# Reading substitutions in a minibinder against a Clostridium DUF1877 family protein

Target sequence: MGLLGRYMMINAQTLEELVTLENDDLIEKIEELNQDMENQEYDIDKLWDGLHFLLTGVSASQPIEGNRLSEAIVGVNVLNSDDENVDFVAYTKFEDLSEIITSLKSIDISKLKKLFDLSTFRKARIYPDIWRDTDKEELFDELVHEYKNLLNFYEKAFNKKVHVIVSIY

Starting binder, 70 residues: QSPPFYRLFLNMELSNMVDDLVTATEADVQRRVDEVRRLLPDALDSAIQAGANRLRRRIARARKKAAAAQ

Co-folded model of the target and the binder:
Amino acid sequence: MGLLGRYMMINAQTLEELVTLENDDLIEKIEELNQDMENQEYDIDKLWDGLHFLLTGVSASQPIEGNRLSEAIVGVNVLNSDDENVDFVAYTKFEDLSEIITSLKSIDISKLKKLFDLSTFRKARIYPDIWRDTDKEELFDELVHEYKNLLNFYEKAFNKKVHVIVSIY
Amino acid sequence: QSPPFYRLFLNMELSNMVDDLVTATEADVQRRVDEVRRLLPDALDSAIQAGANRLRRRIARARKKAAAAQ
């Protein structure tokens, strides 16, 4: 159940194809690519909004324009951005990865732990509805785990000189 | 909020409390639409309906994927 976030490494030829597809063909192609995954995909599951809020202080539905931490979660370029009926898919080109990695590496986890307050997550209506105080330590540990996985994913993508597709559907 | 991220926002609100996409019914979708209308009285009905259509497509894809796995 719910909106699942996924990040995929793709080469330039695949990106050129994806940007030309209408929604049904785009989603079908993304699902096909996901089935052939070894070390080229990262599934953040439902934690994309929580991680975005932890890193930036705002929901992923209100990302900070031009902010590399926001872009790390929701992508740099949204596909079919003017069509209200399409699913959310974005891409980030290889040329943006070094700055995204630098921004992610600048995060001070000890500072985030000190500031971690689940009441702010609930007040902001952060997706999904899991932000309960009884689970505070486990939830923080899960968010830090996904932060590290996301950083590792971007480092691998940079070393492979590939582009990234972000899907949240 | 810019248009592409308002879609994401509505996806979040419409997806809340939908327990299982494979078993979700049109009644479940309509219940979420009604709740979102109540929670967001200023939201355009056309935007909510577009979000509901995205939810319906997610349900259809989940059912197709589950059927192929059998």

The binder meets this DUF1877 protein mainly through its first and third helices. Helix 1 lies against a largely nonpolar surface that includes target L3, W48, V74, V78, F88 and Y127. Helix 3 presents basic side chains to target E31 and the acidic loop from D83 to D87.

All structures and binding outcomes here are computed, and none comes from an experiment. Each mutant is compared with the template, the best design up to that point.

## R58F

Binder R58 hydrogen-bonds to the backbone of target G2 and rests against L3. Is R58F beneficial, detrimental or neutral?

Prediction: Strongly detrimental. The mutant has no reliable docked position. Phenylalanine could offer L3 a nonpolar surface, but probably cannot replace arginine's polar interactions.

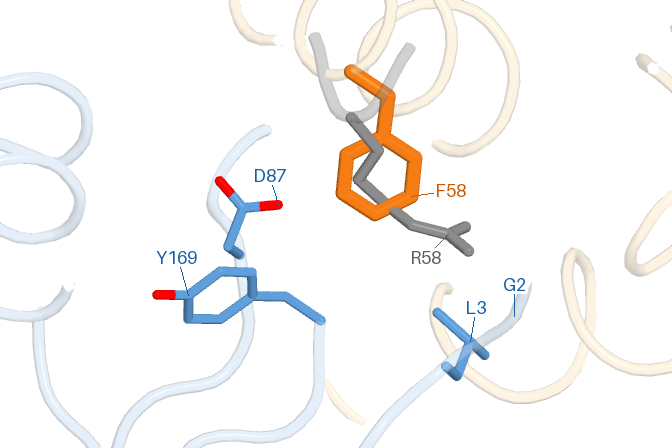
R58F beside target G2, L3, D87 and Y169, with the old side chain gray, the new one orange and target residues blue. Each close-up shows one of several predicted models, with close polar atoms joined by dashes; the text follows the consensus of the predictions, so the two can differ.

## R61S

Binder R61 touches target I27 and forms a salt bridge with D87. Should R61S be considered a gain-of-binding variant?

Prediction: No, it loses a great deal of binding. Its placement becomes uncertain. Serine is uncharged and presumably too short to reach either partner.

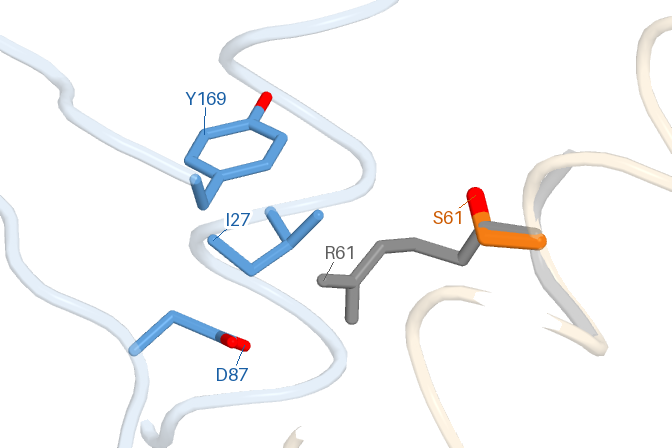
R61S overlaid on the template's pose, with target I27, D87 and Y169.

## M12I

Binder M12 nestles against target L3, W48 and Y127. Is M12I likely to reinforce the interaction?

Prediction: No, it is likely left about as is. I12 keeps W48 and Y127 and trades L3 for S61. Elsewhere, binder R7 changes backbone partners, K65 gains target M1, and Q1 and R61 lose target Q62 and I27, respectively. These changes may roughly cancel, and the template keeps methionine.

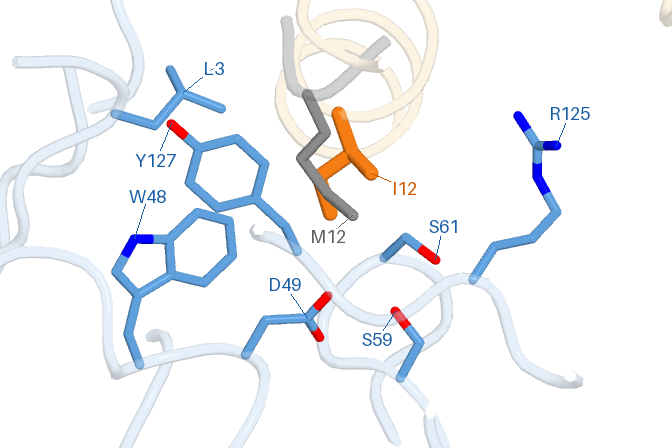
M12I among target L3, W48, S61 and Y127.

## N11H

Binder N11 lies against target L3. Does binding go down after N11H?

Prediction: Yes, it goes down. No dependable binding arrangement emerges. The larger, rigid histidine ring may fit poorly beside L3.

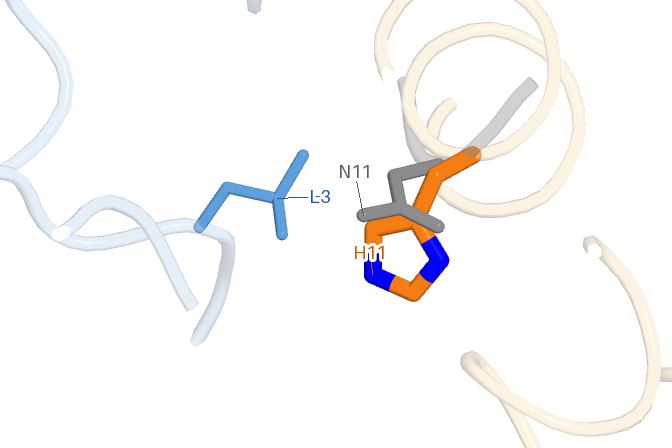
N11H next to target L3.

## R58E

This substitution reverses the charge of binder R58, the partner of target G2 and L3. Which label fits: beneficial, detrimental or neutral?

Prediction: Detrimental, by a wide margin. The mutant cannot be docked with confidence. Glutamate may be repelled by nearby target D87, but uncharged phenylalanine also fares badly, so losing arginine's reach, charge and hydrogen-bond donors is the likelier common cause.

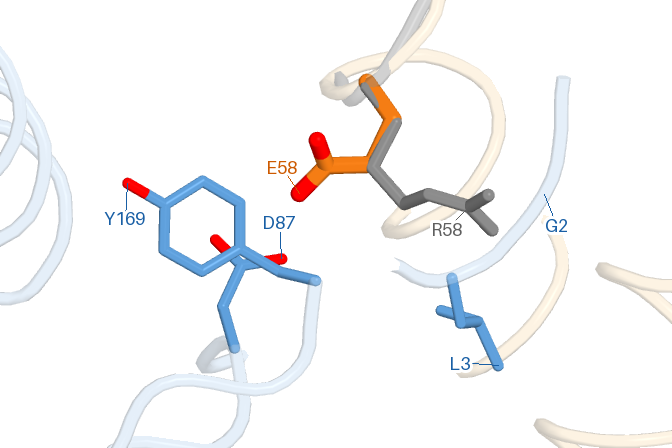
R58E superimposed on the template's pose, with target G2, L3, D87 and Y169.

## R7V

Binder R7 hydrogen-bonds to the backbone of target N80 and D83 and brushes E84. Does R7V count as a gain-of-binding variant?

Prediction: No, it loses binding. Its orientation on the target is unresolved. Valine's side chain is short and donates no hydrogen bonds, which probably leaves this acidic loop untethered.

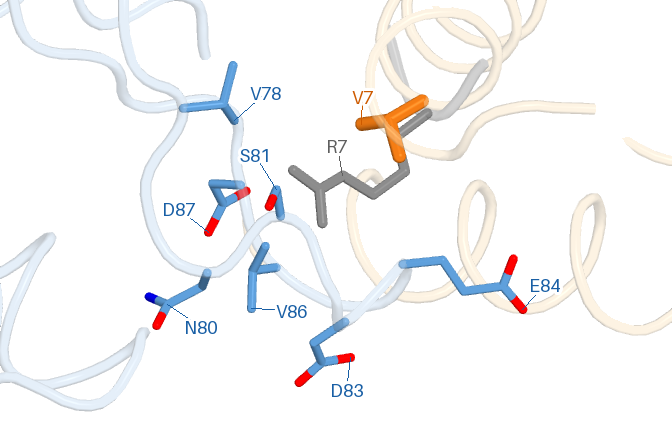
R7V near target N80, S81, D83 and E84.

## F5V

Binder F5 sits among target S61, P63, V74, V78 and F88. Would F5V strengthen the interaction?

Prediction: No, it likely undermines it. No trustworthy complex results. Valine is still hydrophobic, but probably too small to fill the space of an aromatic ring.

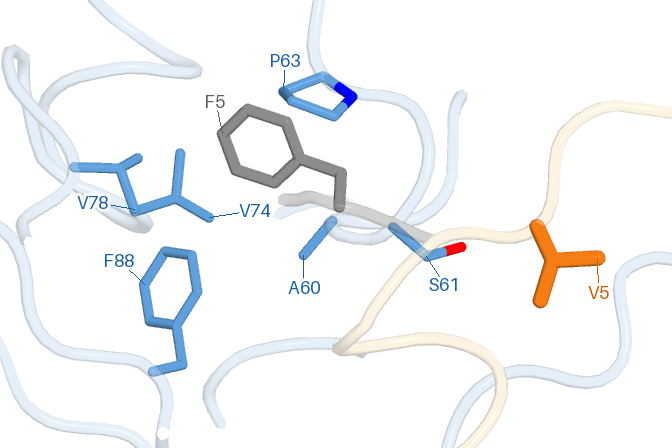
F5V laid onto the template's pose, with target S61, P63, V74, V78 and F88.

## F9S

Binder F9 leans on target S61. Does binding drop with F9S?

Prediction: Yes, it drops sharply. The binder finds no well-defined position. So modest a contact hardly explains the size of the loss, though the ring might also shield the interface or support the binder's own fold.

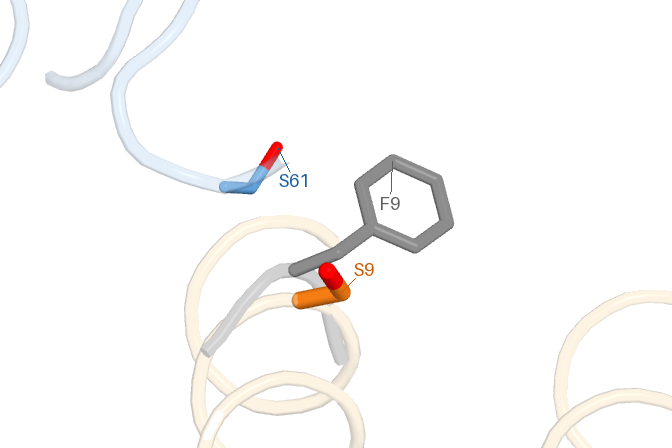
F9S beside target S61.

## L8F

Binder L8 fits against target W48, F88 and I168. Would you label L8F beneficial, detrimental or neutral?

Prediction: Highly detrimental. The modelled docking is unreliable. Aromatic neighbours might seem to invite another ring, but phenylalanine may be too bulky and flat for this pocket.

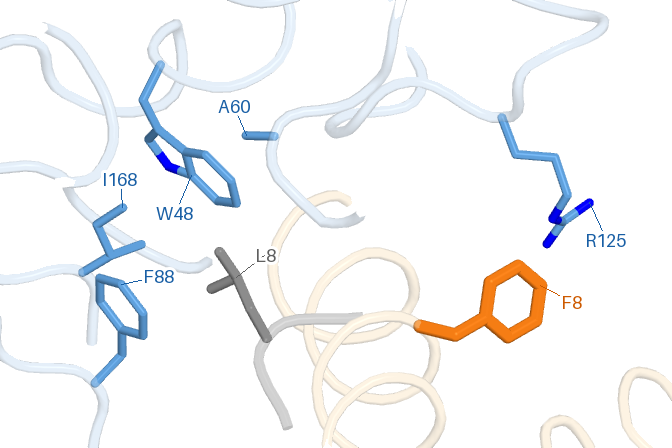
L8F overlaid on the template's pose, with target W48, F88 and I168.

## L8A

Here binder L8 shrinks to alanine, facing the same target W48, F88 and I168. Is L8A a gain-of-binding variant?

Prediction: No, it loses binding heavily. No convincing placement is found. Alanine suits a helix, but its methyl group probably leaves the pocket underfilled.

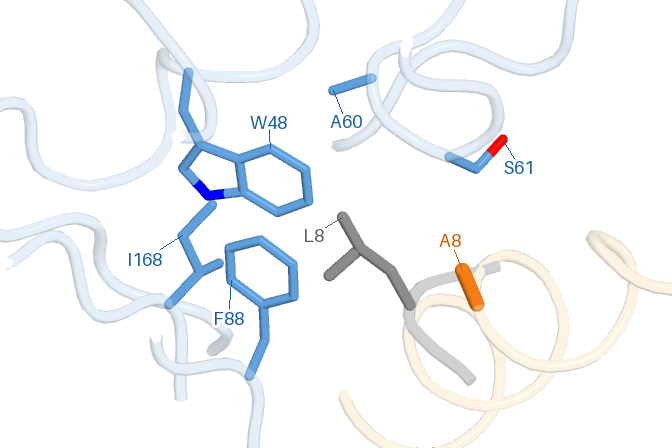
L8A facing target W48, F88 and I168.

## L8Y

Tyrosine brings a ring and a hydroxyl to binder L8's place beside target W48, F88 and I168. Is the interaction likely to be reinforced?

Prediction: No, it is likely to be severely undermined. The bound arrangement is again uncertain. Burying a hydroxyl can be costly, but the results at this position together suggest a pocket matched to leucine's size and shape.

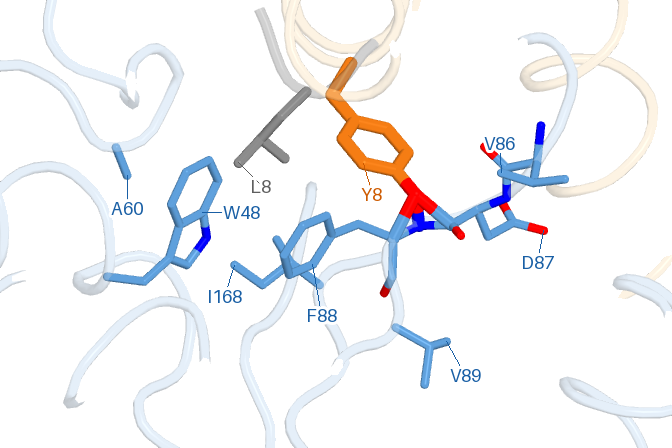
L8Y with target W48, A60, F88 and I168.

## P4A

Binder P4, early in helix 1, touches target V78 and S81. Does binding fall after P4A?

Prediction: No, it rises substantially instead, and this mutant becomes the template. A4 keeps both contacts. Binder R57 gains contact with the body of target N85, while R7 loses its bond to N80 and A50 eases away from E84. These shifts do not clearly explain the gain. Removing proline's ring, which constrains the backbone, may let the helix settle more comfortably.

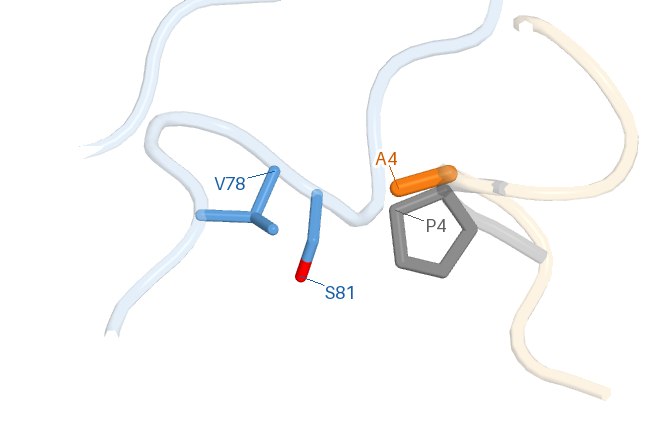
P4A against target V78 and S81.

## N53E

Binder N53, in helix 3, has no persistent contact with the target. In the new template, is N53E beneficial, detrimental or neutral?

Prediction: Strongly detrimental. E53 makes no lasting contact either, so direct contacts offer no explanation. Added negative charge may be unwelcome on a helix that faces an acidic loop.

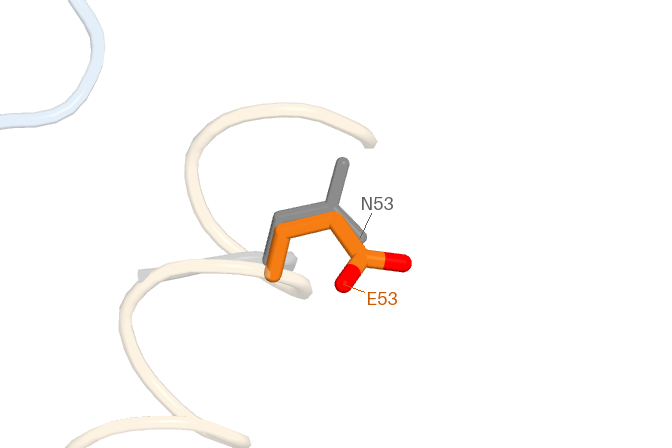
N53E, with no target residue close enough to be drawn.

## M12I in the P4A background

Binder M12 still touches target L3, W48 and Y127, but the template now carries A4. Should M12I be considered a gain-of-binding variant here?

Prediction: No, it loses much of its binding. I12 retains W48 and Y127, and this time gives up L3 without gaining S61. Binder N16 and D19 lose hydrogen bonds to the backbone of target D129 and M1, respectively. Binder R7 switches from target S81 to V86, and new contacts join binder A50 to target E84 and binder R57 to target D87.

Branched isoleucine may seat the helix differently from flexible methionine, at a cost that depends on the background. A neutral substitution need not stay neutral in another template.

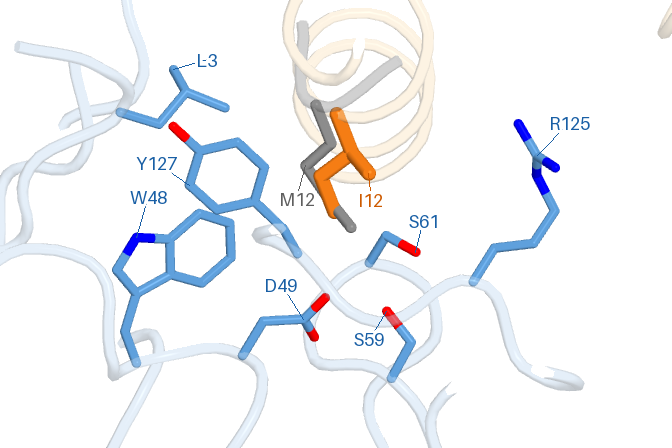
M12I in the P4A background, with target L3, W48, S61 and Y127.

## A4L

Binder A4 contacts target V78 and S81. Is A4L likely to reinforce the interaction?

Prediction: No, it likely weakens it greatly. L4 reaches target P63, V78 and F88, while binder F5 loses P63, V74 and V78 and moves toward Q62. New contacts from binder R7 to target N80 and binder L8 to target S61 do not compensate. Leucine apparently crowds its neighbour F5 out of its seat.

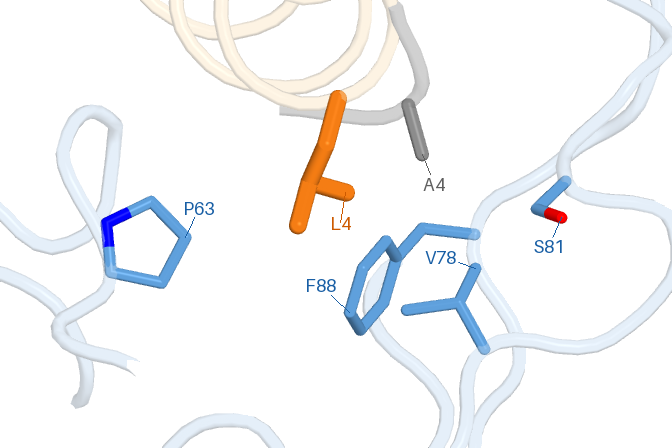
A4L among target P63, V78, S81 and F88.

## A50K

Binder A50 only grazes target E84. Does binding decline with A50K?

Prediction: Yes, it declines steeply. The mutant lacks a credible docked position. Lysine could in principle pair with E84, but its length may instead crowd the loop that binder R54 and R57 engage.

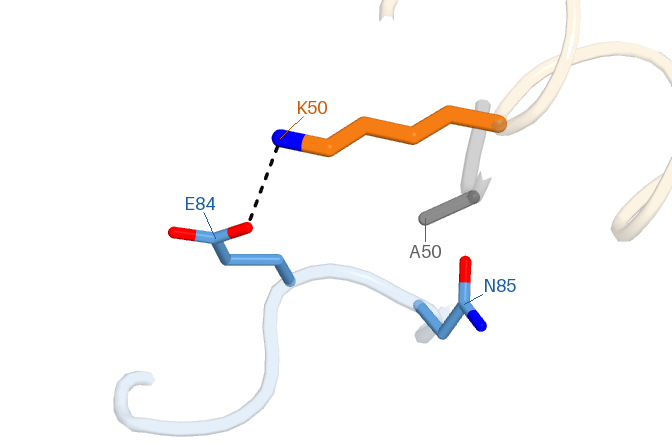
A50K near target E84 and N85.

## D20R

Binder D20, in a loop, makes only glancing contact with target M1. Choose a label for D20R: beneficial, detrimental or neutral.

Prediction: Very detrimental. Where the mutant sits is unclear, and the slight original contact does not explain the loss. Arginine may disturb the binder's loop or be repelled by the target's amino terminus.

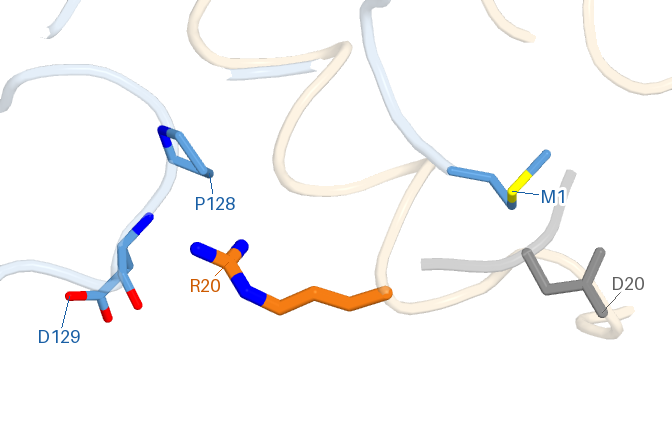
D20R superimposed on the template's pose, with target M1, P128 and D129.

## S15G

Binder S15, late in helix 1, rests against target L3. Does S15G qualify as a gain-of-binding variant?

Prediction: No, it loses binding by a large margin. G15 gives up L3 and just skims target Y127. Binder M12 gains target S61, but R58 loses its hydrogen bond to target G2. Glycine has no side chain and tends to loosen helices, so the hold on the target's first residues probably slackens.

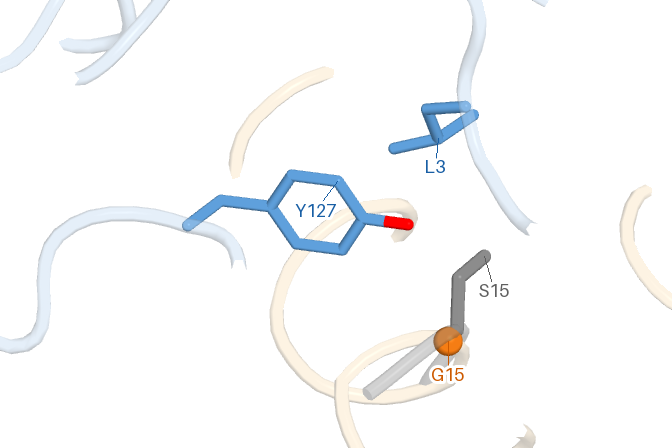
S15G with target L3 and Y127.

## A24V

Binder A24 lies in a loop and has no sustained target contact. Is the interaction likely to be reinforced by A24V?

Prediction: Yes, it is likely reinforced, and the mutant becomes the template. V24 also stays clear of the target, and binder A4 loses its contact with target S81, so the contacts do not explain the gain. Valine may steady the binder's own fold.

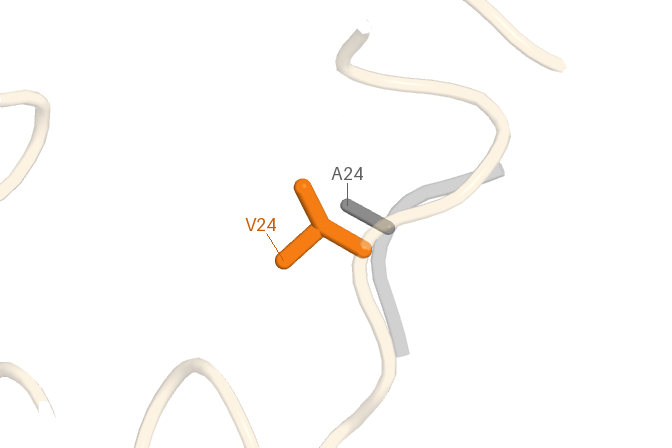
A24V, with no target residue near enough to be shown.

## The final design

The best design is P4A+A24V, with a confidently modelled interface and predicted binding far better than at the start.

Final binder: QSPAFYRLFLNMELSNMVDDLVTVTEADVQRRVDEVRRLLPDALDSAIQAGANRLRRRIARARKKAAAAQ

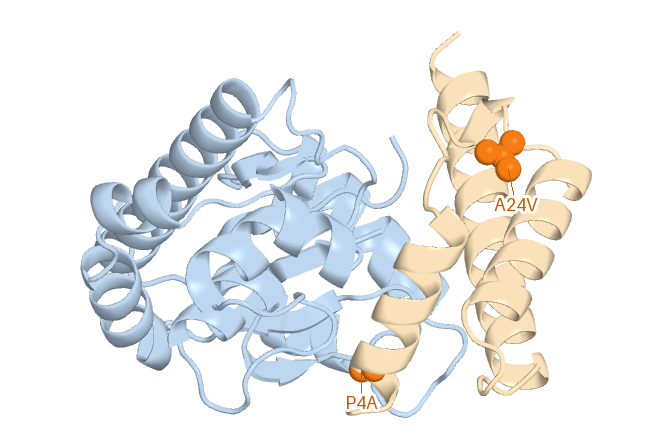
The whole final complex, with the target pale blue, the binder pale orange and the side chains changed by P4A+A24V as orange spheres.

## What this target wants from a binder

The predictions favor a closely fitted hydrophobic face on binder helix 1. Position 5 wants a large ring against target P63, V74, V78 and F88, and position 8 wants leucine against target W48, F88 and I168. Phenylalanine at 9 and methionine at 12 are best kept, as are the compact polar N11 and S15 beside target L3. At position 4, alanine is preferred to proline or leucine.

Around this core, the predictions favor arginine at binder position 7 for the backbone of the target's acidic loop, at 58 beside target L3, and at 61 for target I27 and D87. Binder R54 and R57 also bond to that loop, and E13 and K65 pair with target R125 and E31, respectively, though these positions are untested. Away from the interface, valine is favored over alanine at 24.

The computed results argue against enlarging or shrinking L8, crowding F5, replacing the tested arginines or putting glycine at 15. They also warn against treating the periphery as free space for charge changes, since D20R, A50K and N53E each carry a large predicted loss.